# Substitutions in a minibinder against sulfhydryl oxidase

The target was sulfhydryl oxidase from Saccharomycetales.

Target sequence: MATGKAPKLPSKKESSTVSNSSSSSQFIPSTNPSEPPSFYKKLDPPDVAQLGRSSWTLLHSIAATYPETPTTKQQQDMKSFLHLFAGVYPCWYCGEDFQKYIQKNEPLTKSQDDLGKWLCEAHNDVNVKLGKPKFDCNFWKRRWKDGWDEE

Starting minibinder: MLRFRKPRNAEELFEAFERLARYGRGRNPYRYRPEREQLFEWMLDHFQGDPEEAREFYLALKENLDNADLLTFLAFRFYDWEVETQ

In silico complex, binder last:
């Protein structure tokens, strides 16, 4: 598990709102180019942890929908995607780290199971560096593909 | 602009990291990239030949800095450094 698990809630409701429902309240219109509409949820930009959680969710979901028996082209495209993803990742040291991991551990793209376990091990490599517990990769399909329903 | 002189001792180095953590808080991971790299290089230089002291210093940073992005950067760099020197 690469990142913290605490849920983040949307920002608290605004306690006061300048309303323009009467539309001609007289001296100053409430629309100001420097002020966003009051109904915006004022979430801050993602930090590295949120970026990481979202990115791993995407990668594991890609593995969960990857073909069980991919064509040669599908295998090549997946390897190319992982290399390019690392190169454009918006955290330079995270991307460098993933590039180093790929150099030492070529992506296993011959099957969905291979790719899913490969990504799980890559995720655990980051977990160790961050001092977080490893995920048991035998359960990657329950976590990302099938869910935890025993039926 | 945020600028750093080369620290002369561990205390000045620690203060430099504290200052970077306070002013370097950001949502863009490239923010203060040269400063992060420079302070880490000075840390390695200061503690070269003494990995145990370097680790104690790193753990003190981890305990005391309130900047998760900077700490994540340090975790990656310090882990790689430990593996390469041990």
């Amino acid at each position: 598990m690469a990142t913290g698990k605490a849920p983040k809630l949307p920002s608290k409701k605004e306690s006061s709102t300048v309303s323009n429902s009467s539309s001609s309240s007289q001296f100053i219109p409430s629309t100001n180019p420097s002020e966003p509409p009051s109904f915006y949820k004022k979430l801050d930009p993602p930090d590295v942890a949120q970026l990481g959680r979202s990115s791993w969710t995407l990668l594991h979901s890609i593995a969960a929908t990857y073909p069980e028996t991919p064509t040669t082209k599908q295998q090549q495209d997946m390897k190319s995607f992982l290399h390019l993803f690392a190169g454009v990742y918006p955290c330079w040291y995270c991307g460098e780290d993933f590039q180093k991991y790929i150099q030492k551990n070529e992506p296993l793209t011959k099957s969905q199971d291979d790719l899913g376990k490969w990504l799980c091990e890559a995720h655990n490599d980051v977990n160790v560096k961050l001092g977080k517990p490893k995920f048991d990769c035998n359960f990657w399909k329950r976590r990302w593909k099938d869910g935890w329903d025993e039926e | 602009m945020l600028r750093f002189r080369k620290p002369r001792n561990a205390e000045e180095l620690f203060e430099a990291f504290e200052r970077l953590a306070r002013y370097g808080r950001g949502r863009n991971p490239y923010r203060y990239r040269p400063e992060r790299e420079q302070l880490f290089e000075w840390m390695l230089d200061h503690f070269q030949g003494d990995p145990e002291e370097a680790r104690e210093f790193y753990l003190a940073l981890k305990e005391n800095l309130d900047n998760a992005d900077l700490l994540t950067f340090l975790a990656f760099r310090f882990y790689d450094w430990e593996v390469e020197t041990q």

Every structure and binding outcome described here came from computation, not measurement.

## Arg33Leu

After Arg33Leu, the binder was predicted to hold the target more loosely than the starting design did, and the variant was dropped. Arg33, in binder helix 2, had packed on target Trp92 and formed a salt bridge with target Glu96. Leucine is shorter and uncharged, but no reliable complex emerged to show which difference mattered.

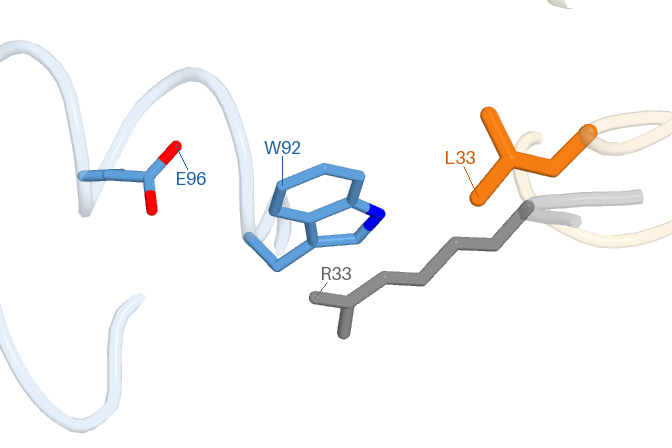
Arg33Leu beside target Trp92 and Glu96, with the old side chain gray, the new one orange and target residues blue. In every panel, a dashed line is a polar contact in that particular model; only those that persist from model to model count as bonds in the text.

## Arg33Lys

With Arg33Lys, the predicted association seemed to hold. Lysine still packed on target Trp92, although the bridge to Glu96 disappeared, as did binder Arg27's contacts with target Asp44 and Pro45. A long, positive side chain apparently sufficed without the bridge. The starting design was retained.

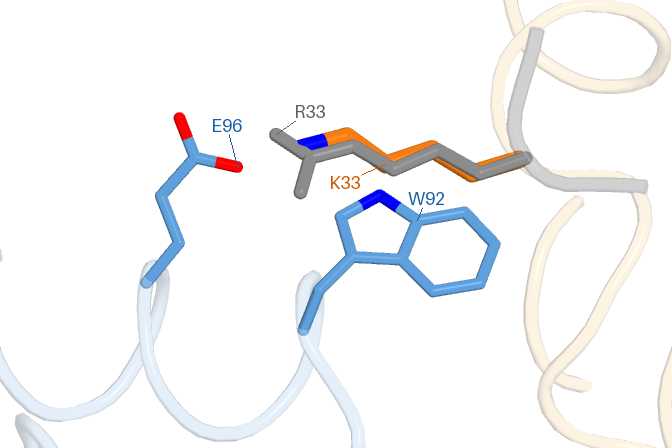
Arg33Lys beside target Trp92 and Glu96.

## Arg36Lys

For predicted binding, Arg36Lys was neutral and was not kept. Arginine at this helix 2 position had packed on target Trp92, whereas lysine only grazed it, suggesting that the arginine's contact contributed little.

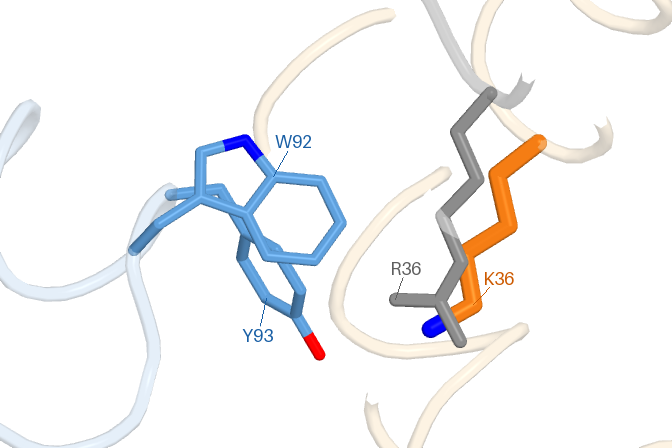
Arg36Lys beside target Trp92 and Tyr93.

## Pro29Leu, Asp69Gln and Ala75Leu

Pro29Leu, Asp69Gln and Ala75Leu together shifted predicted binding very unfavorably and were discarded. Binder Pro29 had rested on target Val48, Pro90 and Cys91, and binder Asp69 had hydrogen-bonded to the backbone of target Val48. Ala75, in helix 4, had scarcely reached the target. Three larger side chains may have crowded the interface, but the placement was too uncertain to tell.

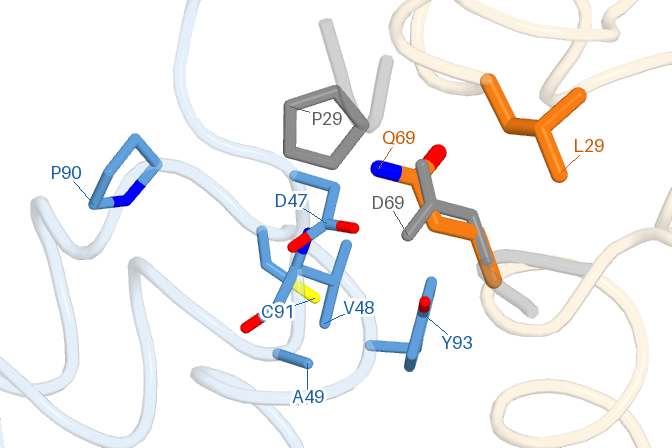
Asp69Gln and Pro29Leu laid onto the earlier design's pose, near target Asp47, Val48, Pro90, Cys91 and Tyr93.

## Phe73Trp and Asp80Glu

After Phe73Trp and Asp80Glu, the modelled grip was looser than that of the best design so far, which stayed in place. In binder helix 4, Phe73 had packed on target Trp92 and Tyr93, and Asp80 had paired with target Lys100 and Lys129. Both substitutions added size while preserving chemical character; without a dependable model, neither could be singled out.

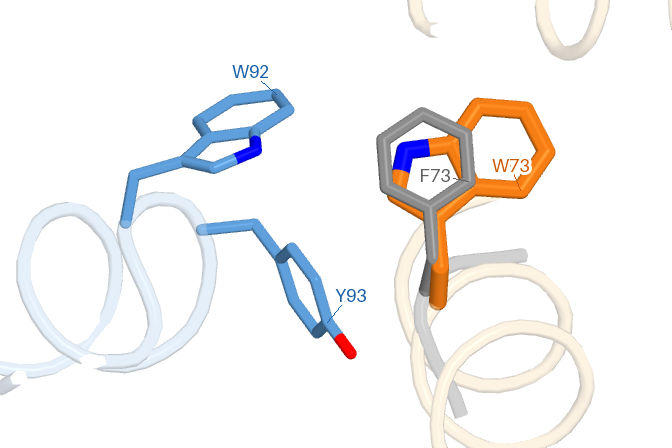
Phe73Trp beside target Trp92 and Tyr93.

## Arg27Gln, Thr72Val and Tyr79Lys

With Arg27Gln, Thr72Val and Tyr79Lys, the predicted association seemed to deteriorate, and none was kept. The substitutions removed a loop charge that had paired with target Asp44, the hydroxyl of a threonine packed on target Tyr93 and Leu130, and a ring lying on target Val128 and Lys129. The variant could not be placed reliably, leaving the cause open.

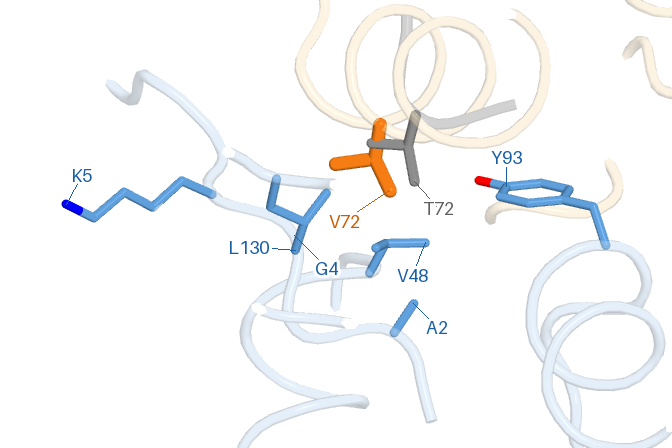
Thr72Val among target residues including Val48, Tyr93 and Leu130.

## Tyr30Asn

For predicted binding, Tyr30Asn was highly beneficial, and the variant became the best design so far. Tyrosine in binder helix 2 had packed on target Pro90 and Trp92. Asparagine packed on Cys91 and Trp92 and hydrogen-bonded to the Trp92 backbone, so a small amide probably suited this exposed main chain better than a bulky ring. Binder Asp69 and Thr72 also gained packing on target Asp47 and Val48, respectively, while binder Arg27 lost its contacts.

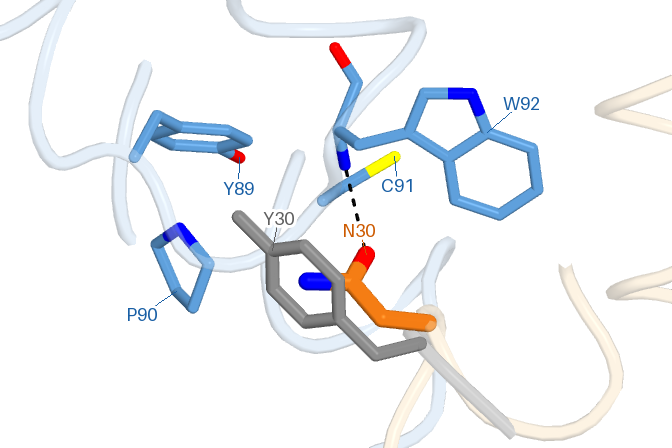
Tyr30Asn beside target Tyr89, Pro90, Cys91 and Trp92.

## Arg5Lys, Pro29Val and Arg33Lys

Arg5Lys, Pro29Val and Arg33Lys, placed in the best design so far, shifted predicted binding favorably, and all were carried forward. Binder Val29 kept proline's contacts with target Val48 and Cys91 and added Asp47, Leu51 and Pro90. Position 5 stayed free of lasting target contacts, and position 33 still packed on target Trp92. Valine's wider packing was a plausible cause, though it was never tested alone.

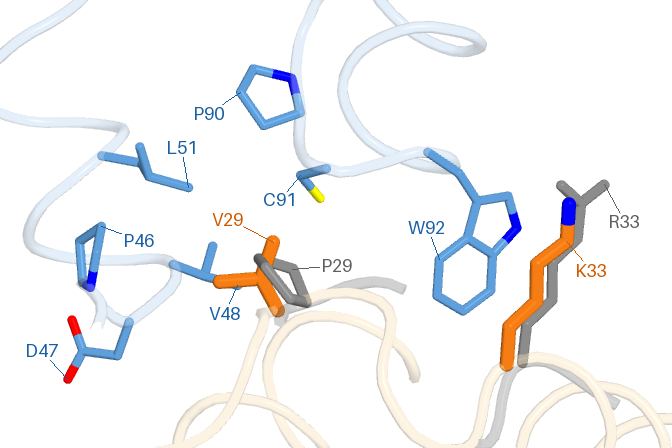
Pro29Val and Arg33Lys near target Asp47, Val48, Leu51, Pro90, Cys91 and Trp92.

## Glu37Asp

After Glu37Asp, the binder was predicted to hold on far more loosely, so glutamate stayed. Glu37, in helix 2, had hydrogen-bonded to target Trp92 and packed against it. No trustworthy complex was obtained, but aspartate has the same charge and one methylene fewer, which pointed to a need for reach.

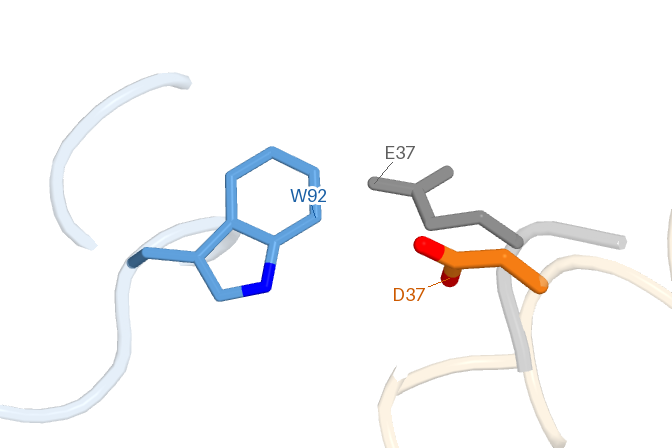
Glu37Asp beside target Trp92.

## Arg36Phe and Ala60Val

With Arg36Phe and Ala60Val, the predicted association seemed to improve, and both were adopted. Phenylalanine packed on target Trp92 as arginine had, perhaps offering the indole a better nonpolar partner. Position 60, in binder helix 3, made no steady target contact, although an indirect contribution could not be excluded. Binder Asn28 also took over from Asn30 a hydrogen bond to the backbone of target Pro90.

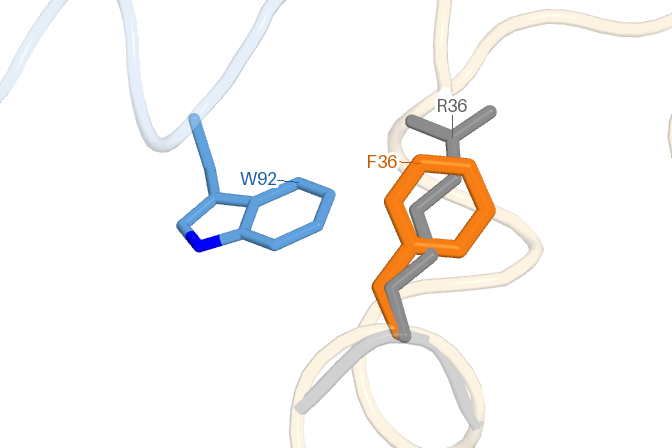
Arg36Phe beside target Trp92, with the old binder laid onto the new pose.

## Thr72Ser and Ala75Leu

For predicted binding, Thr72Ser with Ala75Leu was strongly detrimental and was rejected. Binder Thr72 had packed on target Val48, Tyr93 and Leu130; serine, lacking the methyl group, made only a hydrogen bond to Tyr93. Binder Leu75 now pressed on target Leu130, while binder Phe76 lost target Val126. Either lost packing or added bulk could have been responsible.

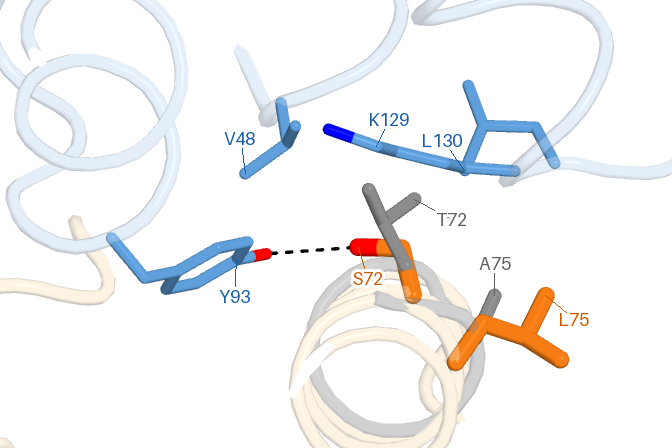
Thr72Ser and Ala75Leu near target Val48, Tyr93, Lys129 and Leu130.

## Arg3Lys and Gln48Glu

Arg3Lys and Gln48Glu left predicted binding where it was and were not retained. Both lay in binder loops that made no steady target contact before or afterward.

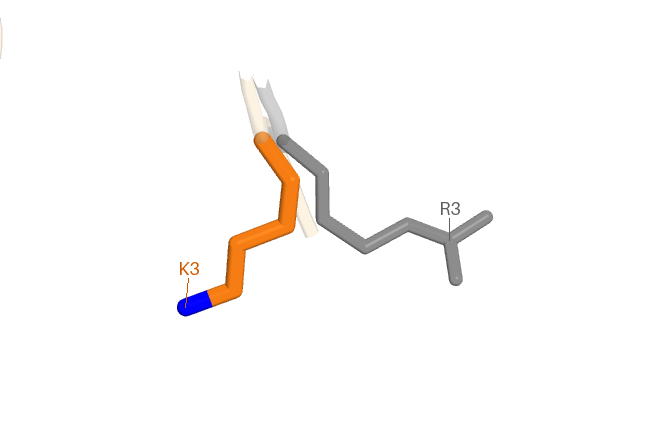
Arg3Lys, with no target residue close enough to be drawn.

## Val29Leu and Asn30Glu

After Val29Leu and Asn30Glu, the modelled hold was much looser than that of the best design so far, and the variant was dropped. The binder shifted: Leu29 kept target Cys91 and Tyr93 but lost Val48, and Glu30 lost Cys91 and the bond to the Trp92 backbone. Longer side chains probably fitted poorly here, and glutamate lacks asparagine's hydrogen-bond donor.

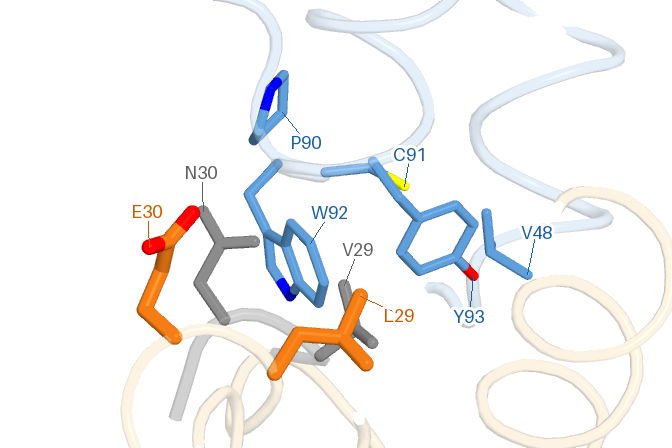
Val29Leu and Asn30Glu near target Val48, Pro90, Cys91, Trp92 and Tyr93.

## Ala75Leu

With Ala75Leu alone, the predicted association seemed to deteriorate sharply, so alanine stayed. It had only brushed target Lys129 and Leu130, and leucine gave no credible complex. This position apparently had little room for bulk, which may also have hurt both earlier variants containing Leu75.

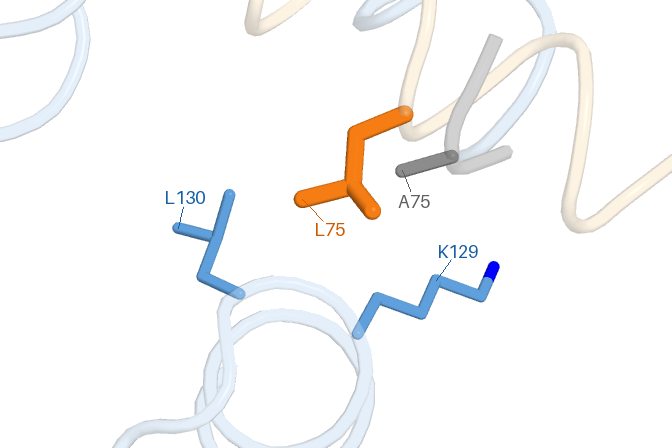
Ala75Leu beside target Lys129 and Leu130.

## Phe14Tyr and Tyr79Arg

For predicted binding, Phe14Tyr with Tyr79Arg was strongly detrimental, and neither was kept. Position 14, in binder helix 1, had no lasting target contact. Arg79 packed on target Lys129 as tyrosine had, but brought like charges together. Farther away, binder Val29 and Asn30 lost target Cys91, and binder Asn28 lost its bond to target Pro90.

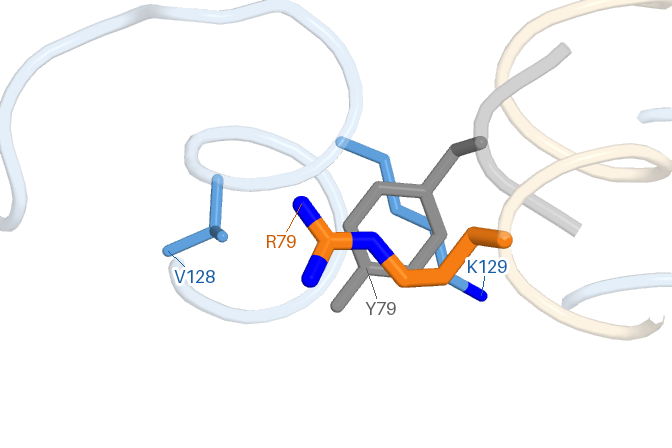
Tyr79Arg beside target Val128 and Lys129.

## Phe78Tyr

Phe78Tyr shifted predicted binding very unfavorably and was discarded. Phe78, in helix 4, had made no steady target contact, and the variant's placement was uncertain, so contacts offered no explanation. The added hydroxyl may have disturbed the binder's own packing.

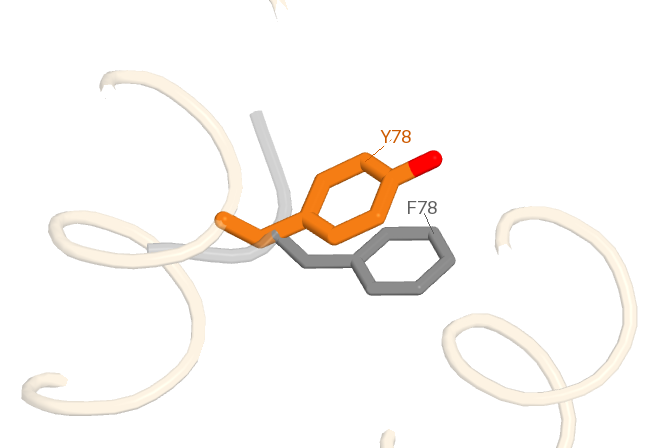
Phe78Tyr, with no target residue close enough to be drawn.

## Ala10Ile and Gly26Tyr

After Ala10Ile and Gly26Tyr, the binder was predicted to hold on more loosely, and both were set aside. Ile10, in helix 1, newly reached target Leu9, and Tyr26 packed on target Asp44, which the loop glycine had merely skimmed. However, binder Asn28 lost its bond to the target Pro90 backbone, perhaps because the loop needed glycine's flexibility.

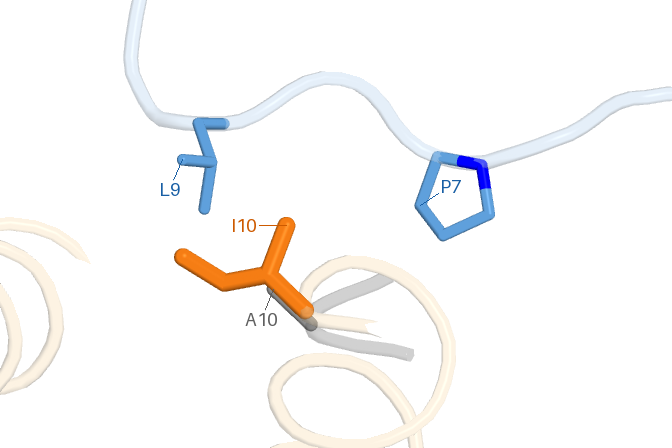
Ala10Ile beside target Pro7 and Leu9.

## Phe14Tyr

With Phe14Tyr alone, the predicted association seemed to hold, and the best design so far was retained. Neither ring made steady target contact. This implicated Tyr79Arg in the large loss seen when the two substitutions were combined.

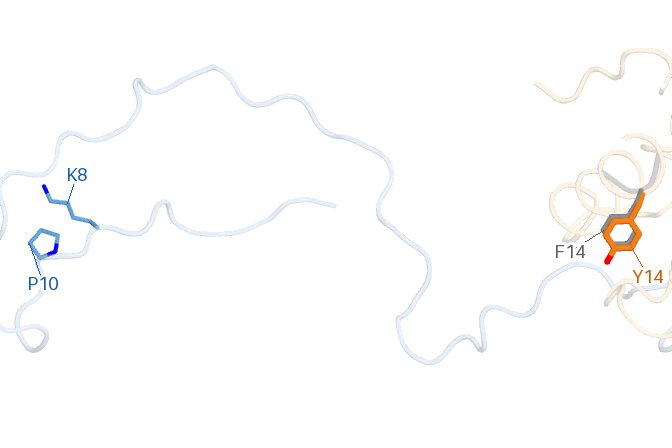
Phe14Tyr near target Lys8 and Pro10.

## Thr72Ser, Phe73Tyr and Arg77Tyr

For predicted binding, Thr72Ser, Phe73Tyr and Arg77Tyr were together strongly detrimental and were rejected. Binder Thr72 and Phe73 had both packed on target Tyr93, with Phe73 also against Trp92, while Arg77 had made only glancing contacts. Removing a methyl and adding a hydroxyl may have spoiled this nonpolar patch, but no reliable structure separated the effects.

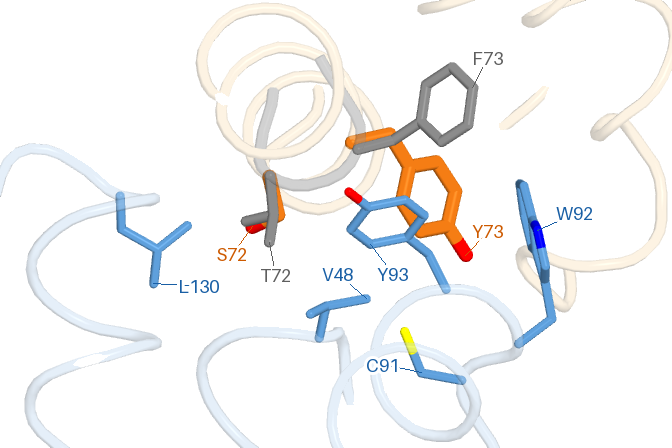
Phe73Tyr and Thr72Ser near target Val48, Cys91, Trp92, Tyr93 and Leu130.

## What the target wants from a binder

The best design overall carried Arg5Lys, Pro29Val, Tyr30Asn, Arg33Lys, Arg36Phe and Ala60Val. It was predicted to bind far better than the starting design, with a confidently modelled interface.

Final sequence: MLRFKKPRNAEELFEAFERLARYGRGRNVNRYKPEFEQLFEWMLDHFQGDPEEAREFYLVLKENLDNADLLTFLAFRFYDWEVETQ

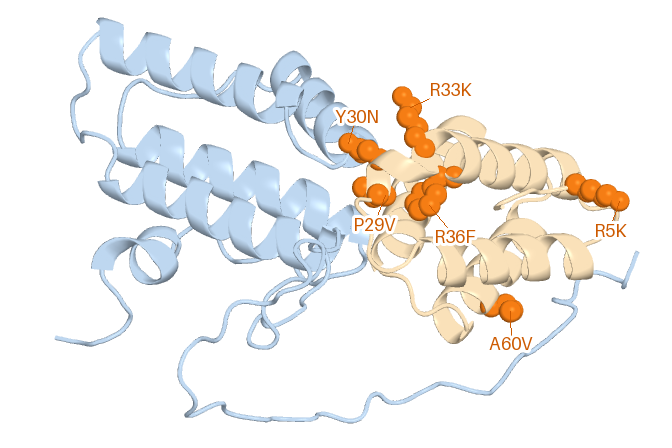
The final complex, with the target pale blue, the binder pale orange and side chains differing from the start as orange spheres.

The predictions favored surrounding target Trp92 with binder helix 2: a small amide at 30 to bond with its backbone, a long positive side chain at 33 and full-length glutamate at 37, the positions best supported by single substitutions. Compact valine at 29 and phenylalanine at 36 were favored too, though only in combination with other substitutions.

In binder helix 4, the favored design kept Asp69 bonded to the backbone of target Val48, packed Thr72, Phe73 and Phe76 around target Tyr93, and laid Tyr79 against target Lys129.

The predictions argued against leucine at binder positions 33 and 75, aspartate at 37, tyrosine at 78 and probably arginine at 79. Variants that lengthened 29 and 30 or trimmed 72 also fared poorly, although those substitutions were never isolated.